Side-chain changes in a minibinder against lumazine protein

A phenylalanine on a short helix is the landmark of this site on lumazine protein from Photobacterium phosphoreum. Around it lie nonpolar side chains and the target's N-terminus, with more polar strands and loops farther along. The binder is a helical miniprotein of 88 residues. Every structure and every shift in binding described here is computed, not measured.

Target sequence: MFKGIVQGVGIIKKISKNDDTQRHGITFPKDILDSVEKDTVMLVNGCSVTVVRITGDVVYFDIDQAINTTTFRKLEVGNKVNLEVRPGFGSLLGKGALTGNIKGVATVDNITEEEDLLKVYIKIPKDLIENISSEDHIGINGVSNSIEEVSNDIICINYPKNLSITTNLGTLETGSEVNVETLNVSNEW

Starting binder: DEKEIKKLEKKIEKVRKKMLKLMVKFLKTTSEKKKEKLTAKINKKMDKIIDLAVEIGKLLGDPTQAFVQAQENILRDFLKLAAEVAAQ

In silico complex, binder last:
């Protein structure tokens, strides 16, 4: 399980597009680069993806099945992406564990800053909102946090303000698209 | 490939049984020092299970899905044990 705690921010350096797939080359910070190799599965903006090649400090991923269900379709060179590697048992002890299974894409409705908080209001797709309640944990671009409030199809999340610097949450604005993971641990049987 | 997959699944089950025993010990202790040691041991078993599952995923053409599924299975295992221990 991933903790839903971003370990660093990558920058998209290259995108190669085919009909149903895209190859993304992402510049990694050195400490995260040292932790990955070909075939490592990790989170990029909260989505589990597999490293296909590493050239210098640029790590390449092939996005095929996730291209239509995540924000990857619309990412551009220069965009910042959140990175997490090394899932661990400690993540099972927190309520906000992530698997990298993105359930859909949501849109930022509003962002306000308070003294110690970044308040993000997110409009959640109707097919996901039915399974979301206040106090539940949710992954947004791989950042896990509890939901402060739910009003109709809009959720409010109060992030520690430092996440505007240590993650790509600081780049969000009204209309920004984000990856959503809701962790459903109940067995359907 | 089916024979190799079955061999890997048997290896996963052996490691999973060891992992579950360590998780029970973790859930029953109140010592933070012992919890740290058990966490390290559990992580080694989790890493092994995930590596074996990814090998199966490579054979089936979807190593990323195998990774995600293995993590969900481990989460379900832990939550089930936590509920059972709490009921004692």
């Amino acid at each position: 399980m991933f903790k839903g705690i971003v370990q660093g921010v990558g920058i998209i350096k290259k995108i190669s597009k085919n009909d149903d797939t895209q190859r993304h080359g992402i510049t990694f910070p050195k400490d995260i680069l040292d932790s990955v190799e070909k075939d490592t599965v990790m989170l990029v903006n909260g989505c589990s993806v597999t490293v296909v090649r590493i050239t210098g400090d640029v790590v390449y991923f092939d996005i095929d099945q996730a291209i239509n269900t995540t924000t990857f379709r619309k990412l551009e060179v220069g965009n910042k992406v959140n990175l997490e590697v090394r899932p661990g048992f400690g993540s099972l002890l927190g309520k906000g564990a992530l698997t990298g299974n993105i359930k859909g894409v949501a849109t930022v409705d509003n962002i306000t800053e308070e003294e110690d908080l970044l308040k993000v209001y997110i409009k959640i797709p109707k097919d996901l909102i039915e399974n979301i309640s206040s106090e539940d944990h949710i992954g947004i671009n791989g950042v896990s946090n509890s939901i402060e409030e739910v009003s109709n199809d809009i959720i409010c999340i109060n992030y520690p303000k430092n996440l505007s610097i240590t993650t790509n949450l600081g780049t969000l604005e009204t209309g920004s698209e984000v990856n959503v993971e809701t962790l459903n641990v109940s067995n359907e049987w | 490939d089916e024979k190799e997959i079955k061999k890997l699944e048997k290896k996963i089950e052996k490691v999973r049984k060891k992992m579950l025993k360590l998780m029970v010990k973790f859930l029953k202790t109140t010592s933070e020092k012992k919890k740290e040691k058990l966490t390290a041991k559990i992580n080694k078993k989790m890493d092994k299970i995930i590596d074996l599952a990814v090998e199966i995923g490579k054979l089936l053409g979807d190593p990323t899905q195998a990774f995600v599924q293995a993590q969900e299975n481990i989460l379900r295992d832990f939550l089930k044990l936590a509920a059972e221990v709490a009921a004692q």

At the start, the binder surrounds that ring, target Phe89, with Met23 and Phe26 from helix 1, Thr39, Ile42, Asn43 and Met46 from helix 2, and Phe78 from helix 3. Helix 3 also covers the rest of the site, from target Ser48 past Met1 to Val185. Each mutant is built on and compared with the incumbent, the best design so far.

According to the prediction, Thr64→Ser makes the binder worse at holding the target. Thr64, on helix 3, rests against target Ser48 and hydrogen-bonds to target Thr50. Serine keeps the hydroxyl and drops the methyl, but it cannot be placed reliably here, so the cause stays open.

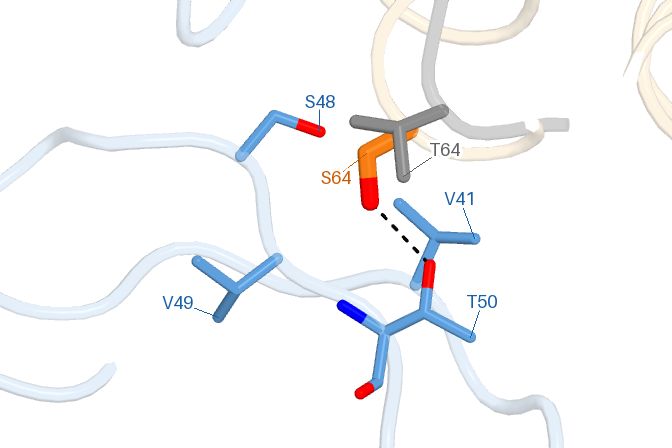
Thr64→Ser near target Ser48 and Thr50, with the old side chain gray, the new one orange and target residues blue. Only one of the repeated predictions is pictured each time, with dashes for its possible hydrogen bonds; some don't hold up in repeat predictions, and the text doesn't count them.

The predicted outcome of Phe26→Trp is no real change in binding. Phe26 lies against target Phe89 and Leu93. The larger ring's position is uncertain, and phenylalanine stays.

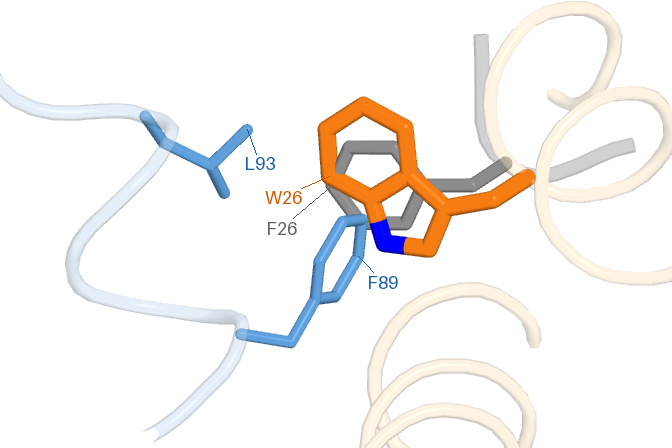
Phe26→Trp beside target Phe89 and Leu93.

For Phe67→Tyr, the predicted call is reduced binding. Phe67, on helix 3, covers a nonpolar patch formed by target Phe2, Val41 and Pro87. An added hydroxyl may be hard to fit there, though there is no dependable model of the tyrosine to confirm it.

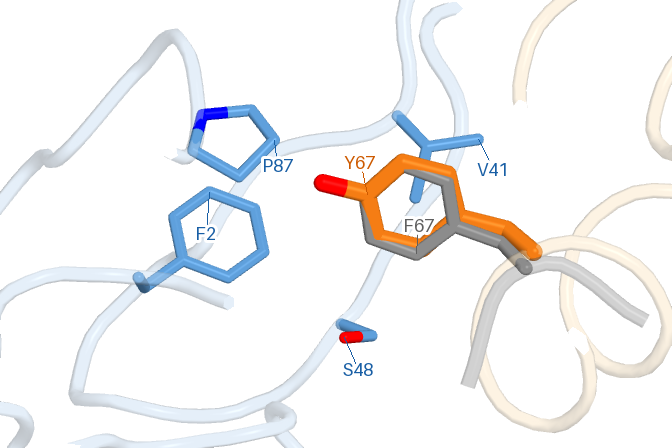
Phe67→Tyr among target Phe2, Val41 and Pro87.

In the prediction, Ile50→Phe makes the binder far better at holding the target. Ile50, on helix 2, makes no consistent contact, whereas phenylalanine reaches target Pro87. Aromatic rings stack well on proline, which probably outweighs the packing lost between binder Asn43 and target Phe89 and between binder Leu75 and target Leu183. This mutant becomes the incumbent.

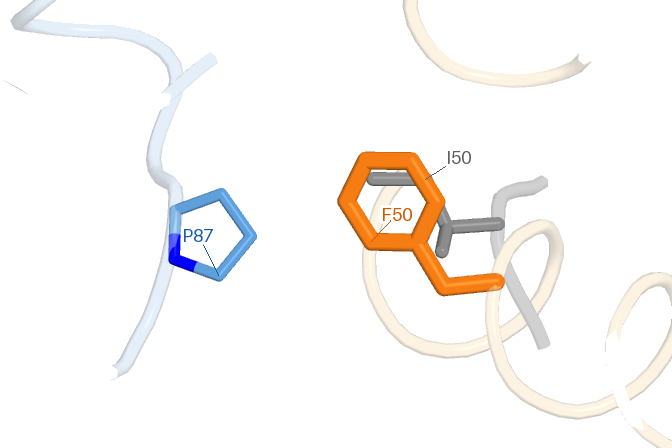
Ile50→Phe beside target Pro87.

The computed outcome of Asn43→Asp/Val54→Ile is essentially unchanged binding. Aspartate keeps the asparagine's hydrogen bond to the backbone of target Phe89. Farther along helix 2, Val54 only grazes target Asp39 and Val41, while isoleucine settles against Val41. The added packing brings no evident benefit, and neither change is kept.

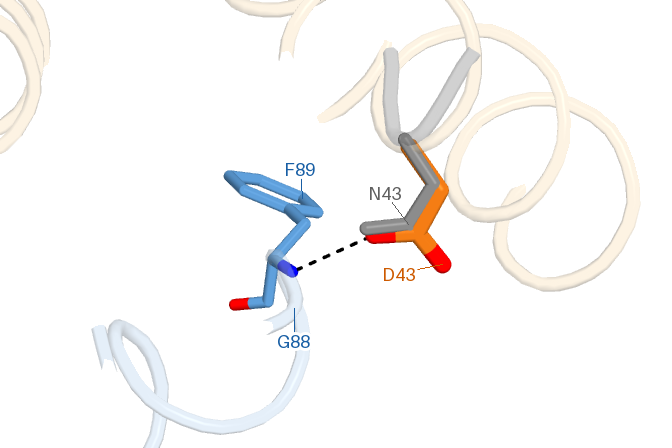
Asn43→Asp beside target Gly88 and Phe89.

With Val54→Ala/Lys80→Arg, the prediction is weaker binding. Alanine gives up the valine's light touch on target Asp39 and Val41, and position 80, on helix 3, has no lasting contact as either residue. Shortening position 54 could be the cost, but the pair does not isolate it.

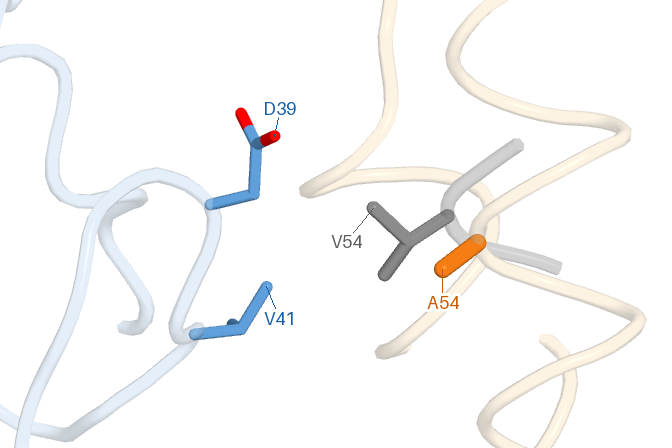
Val54→Ala near target Asp39 and Val41.

As modelled, Met23→Ile/Ile74→Tyr leaves the binder far worse at holding the target. Position 23 still meets target Phe89. On helix 3, Ile74 only brushes target Leu92, while tyrosine presses on both Leu92 and Phe89, and binder Met46 loses its contact with Phe89. Either change might distort the pocket around that ring.

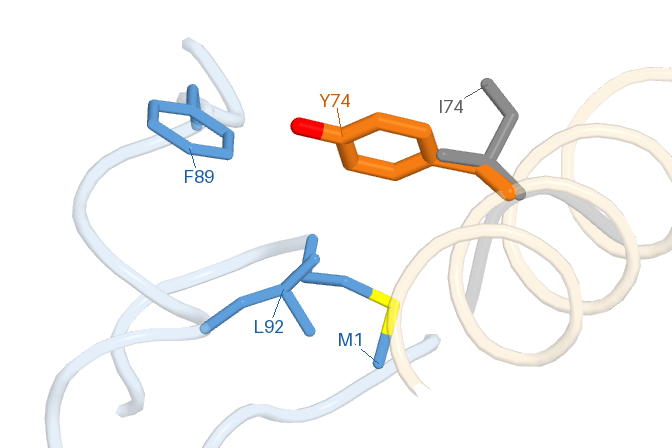
Ile74→Tyr near target Met1, Phe89 and Leu92.

The predicted outcome of Met46→Leu is a gain in binding. Both side chains sit against target Gly88 and Phe89, so the contacts alone do not explain it. Leucine has fewer rotatable bonds and may fill the same space while giving up less freedom. Leu46 joins Phe50 in the incumbent.

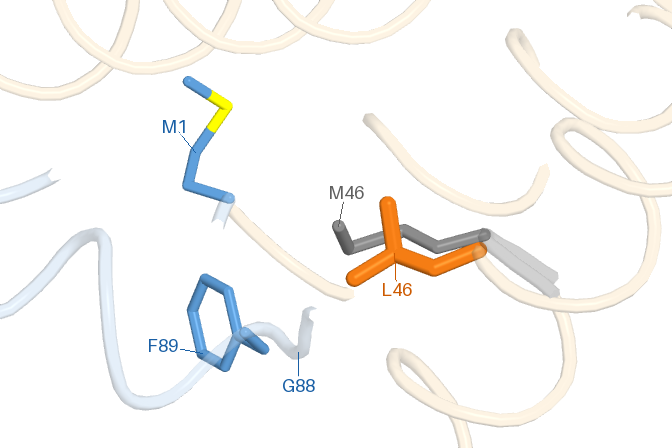
Met46→Leu beside target Met1, Gly88 and Phe89.

For Leu46→Ser, the computed call is sharply reduced binding. Serine no longer reaches target Gly88 or Phe89, although binder Asn43 now leans on both. A small polar residue presumably leaves a hole in the hydrophobic wall around the ring. Leucine stays.

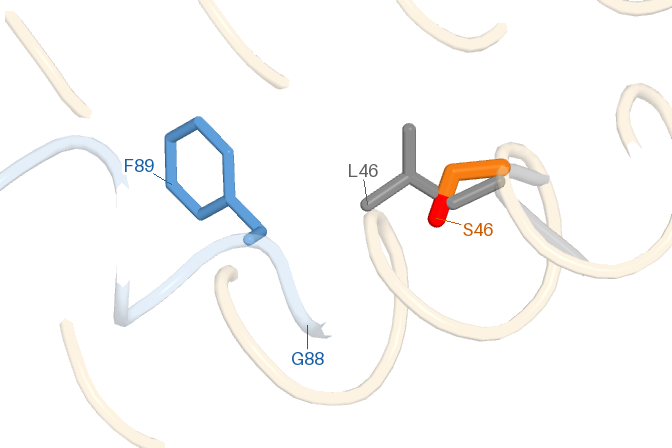
Leu46→Ser near target Gly88 and Phe89.

According to the prediction, Asn43→Asp/Leu79→Glu makes the binder no better or worse at holding the target. Position 43 again keeps its bond to the backbone of target Phe89. On helix 3, position 79 trades packing against target Val185 and Glu188 for a hydrogen bond to target Asn187, perhaps an even exchange. The incumbent stands.

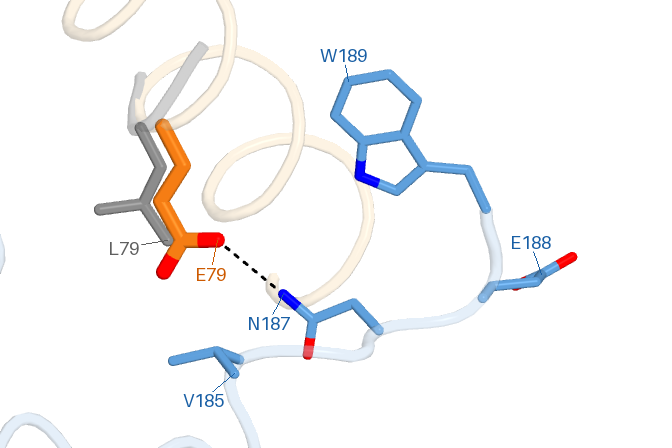
Leu79→Glu near target Val185, Asn187, Glu188 and Trp189.

The modelled outcome of Gln71→Lys is a large loss of binding. In the incumbent, this helix 3 glutamine nestles among target Met1, Phe2 and Thr99 and hydrogen-bonds to the Thr99 backbone. The lysine has no trustworthy placement, but burying a positive charge in these largely nonpolar surroundings is a plausible penalty.

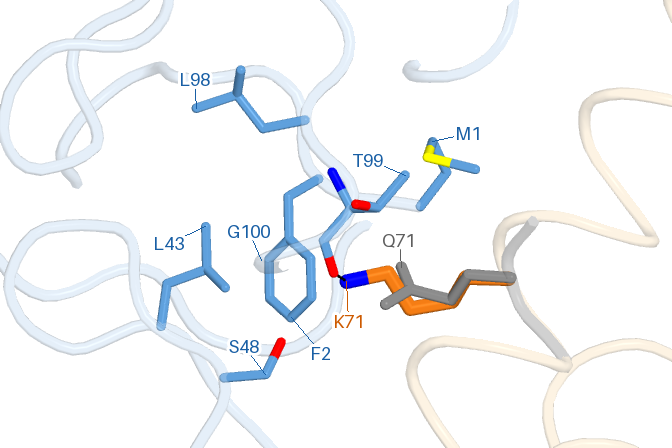
Gln71→Lys among target Met1, Phe2 and Thr99.

With Asn43→Asp/Thr64→Ser, the prediction is slightly enhanced binding. Asp43 holds the backbone of target Phe89 as before. Ser64 keeps the threonine's contacts and adds hydrogen bonds to the backbone of target Ser48 and Thr50, while binder Pro63 comes to rest on Thr50. Serine alone was unfavorable in the starting design, so its effect may depend on Asp43 or on the changes adopted since. Both changes enter the incumbent.

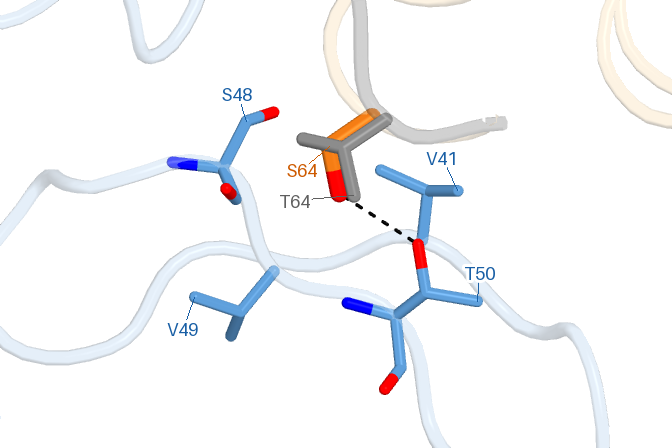
Thr64→Ser beside target Ser48, Val49 and Thr50.

By the calculation, Ser64→Tyr/Gln71→Ser makes the binder far worse at holding the target. Tyrosine finds the backbone of target Gly100 but forfeits the hydrogen bonds to target Ser48 and Thr50. Ser71 still touches target Thr99, yet loses the bond to its backbone and the packing on target Met1 and Phe2. Either set of losses could be responsible.

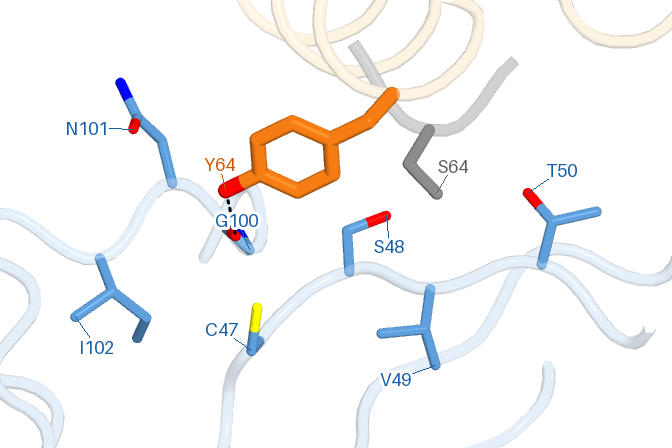
Ser64→Tyr near target Ser48, Thr50 and Gly100.

The expected outcome of Val24→Ala is no real change in binding. Neither residue at this helix 1 position engages the target, which fits the result, and valine stays.

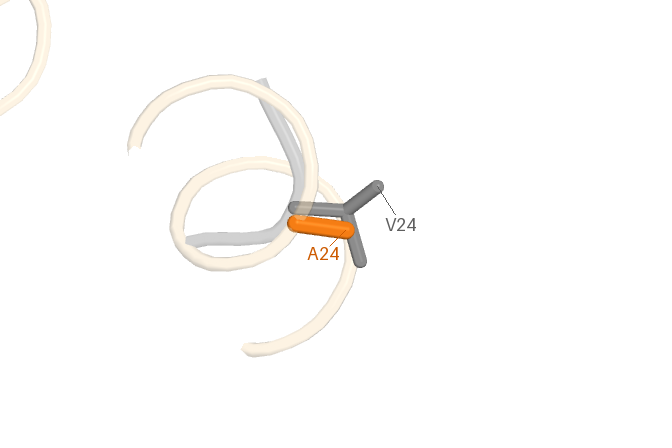
Val24→Ala, with no target residue close enough to draw.

For Thr39→Val/Val54→Tyr, the predicted call is reduced binding. Valine lies against target Phe89 as threonine does. Tyrosine contacts target Asp39 and Val41 and hydrogen-bonds to Asp39, but binder Lys58 loses its salt bridge to that aspartate. This may be a poor trade, though removing the hydroxyl at position 39 could also matter.

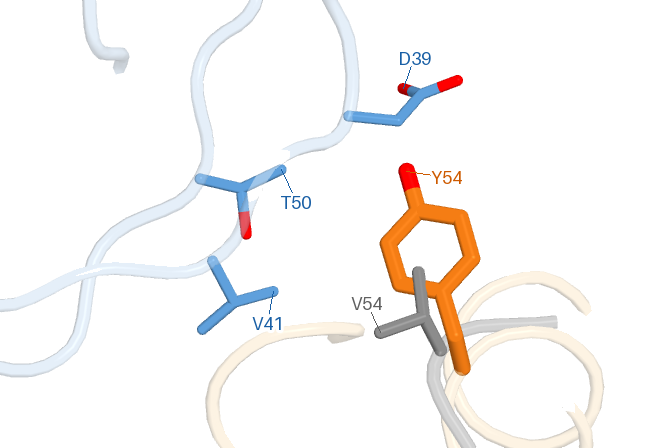
Val54→Tyr near target Asp39, Val41 and Thr50.

In the prediction, Gln71→Leu/Arg76→Tyr leaves the binder holding the target about as well as before. Leucine keeps the packing on target Met1, Phe2 and Thr99 without the hydrogen bond, hinting that this bond is dispensable. However, position 76 on helix 3 shifts from target Trp189 to Val185, and binder Phe50 leaves target Pro87, so gains and losses may cancel. Neither change is kept.

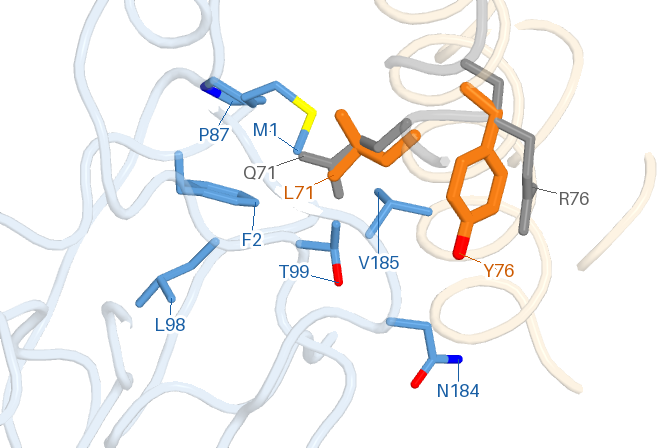
Gln71→Leu/Arg76→Tyr near target Met1, Phe2, Thr99 and Val185.

The computed outcome of Phe67→His/Gln71→Met is a gain in binding. The smaller histidine stays on target Phe2 and Val41 but releases target Pro87. Methionine picks up that proline and keeps the packing on target Met1, Phe2 and Thr99, without the glutamine's hydrogen bond. The two may share the space more comfortably, although neither can be credited alone. Both are carried forward.

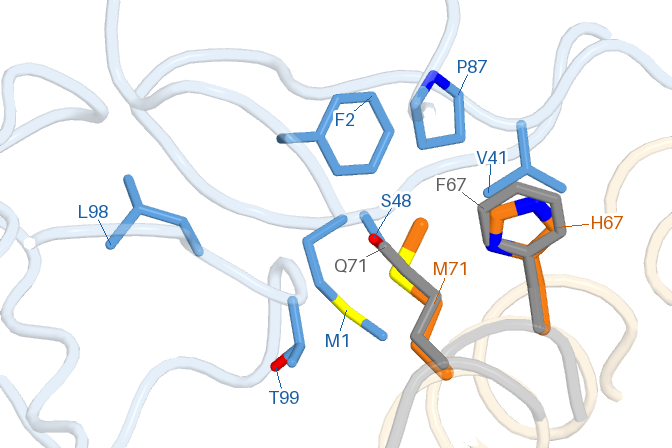
Phe67→His/Gln71→Met among target Met1, Phe2, Val41, Pro87 and Thr99.

That mutant is the best design overall. It carries Asn43→Asp/Met46→Leu/Ile50→Phe/Thr64→Ser/Phe67→His/Gln71→Met, has a confidently modelled interface, and is predicted to bind far better than the start.

Final binder: DEKEIKKLEKKIEKVRKKMLKLMVKFLKTTSEKKKEKLTAKIDKKLDKIFDLAVEIGKLLGDPSQAHVQAMENILRDFLKLAAEVAAQ

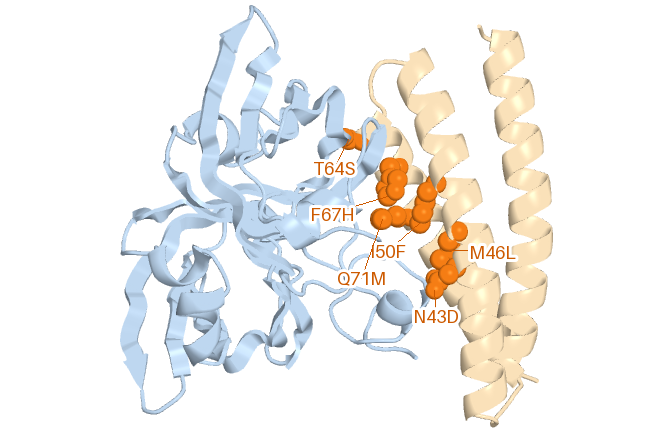
The final complex, with the target pale blue, the binder pale orange and side chains that differ from the start as orange spheres.

The predictions favor a snug, mostly hydrophobic pocket for target Phe89, built from binder Met23, Phe26, Thr39, Ile42, Leu46 and Phe78, with Asn or Asp at 43 bonding to the target backbone. The clearest individual preferences are leucine at 46 and phenylalanine at 50, reaching target Pro87. On helix 3, they favor a small hydroxyl residue at 64 for target Ser48 and Thr50, and an uncharged side chain at 71 long enough to reach target Met1 and Phe2, best as methionine paired with His67. Binder Leu75 and Leu79 cover target Val185, while binder Lys58 and Glu72 make polar links to target Asp39 and Asn101, respectively.

The predictions disfavor serine at 46, lysine at 71 and tyrosine at 67. Tyrosine at 54, 64 or 74 also looks best avoided, though each was tried only alongside another change. In those mutants, new contacts come with the loss of established ones, and predicted binding falls.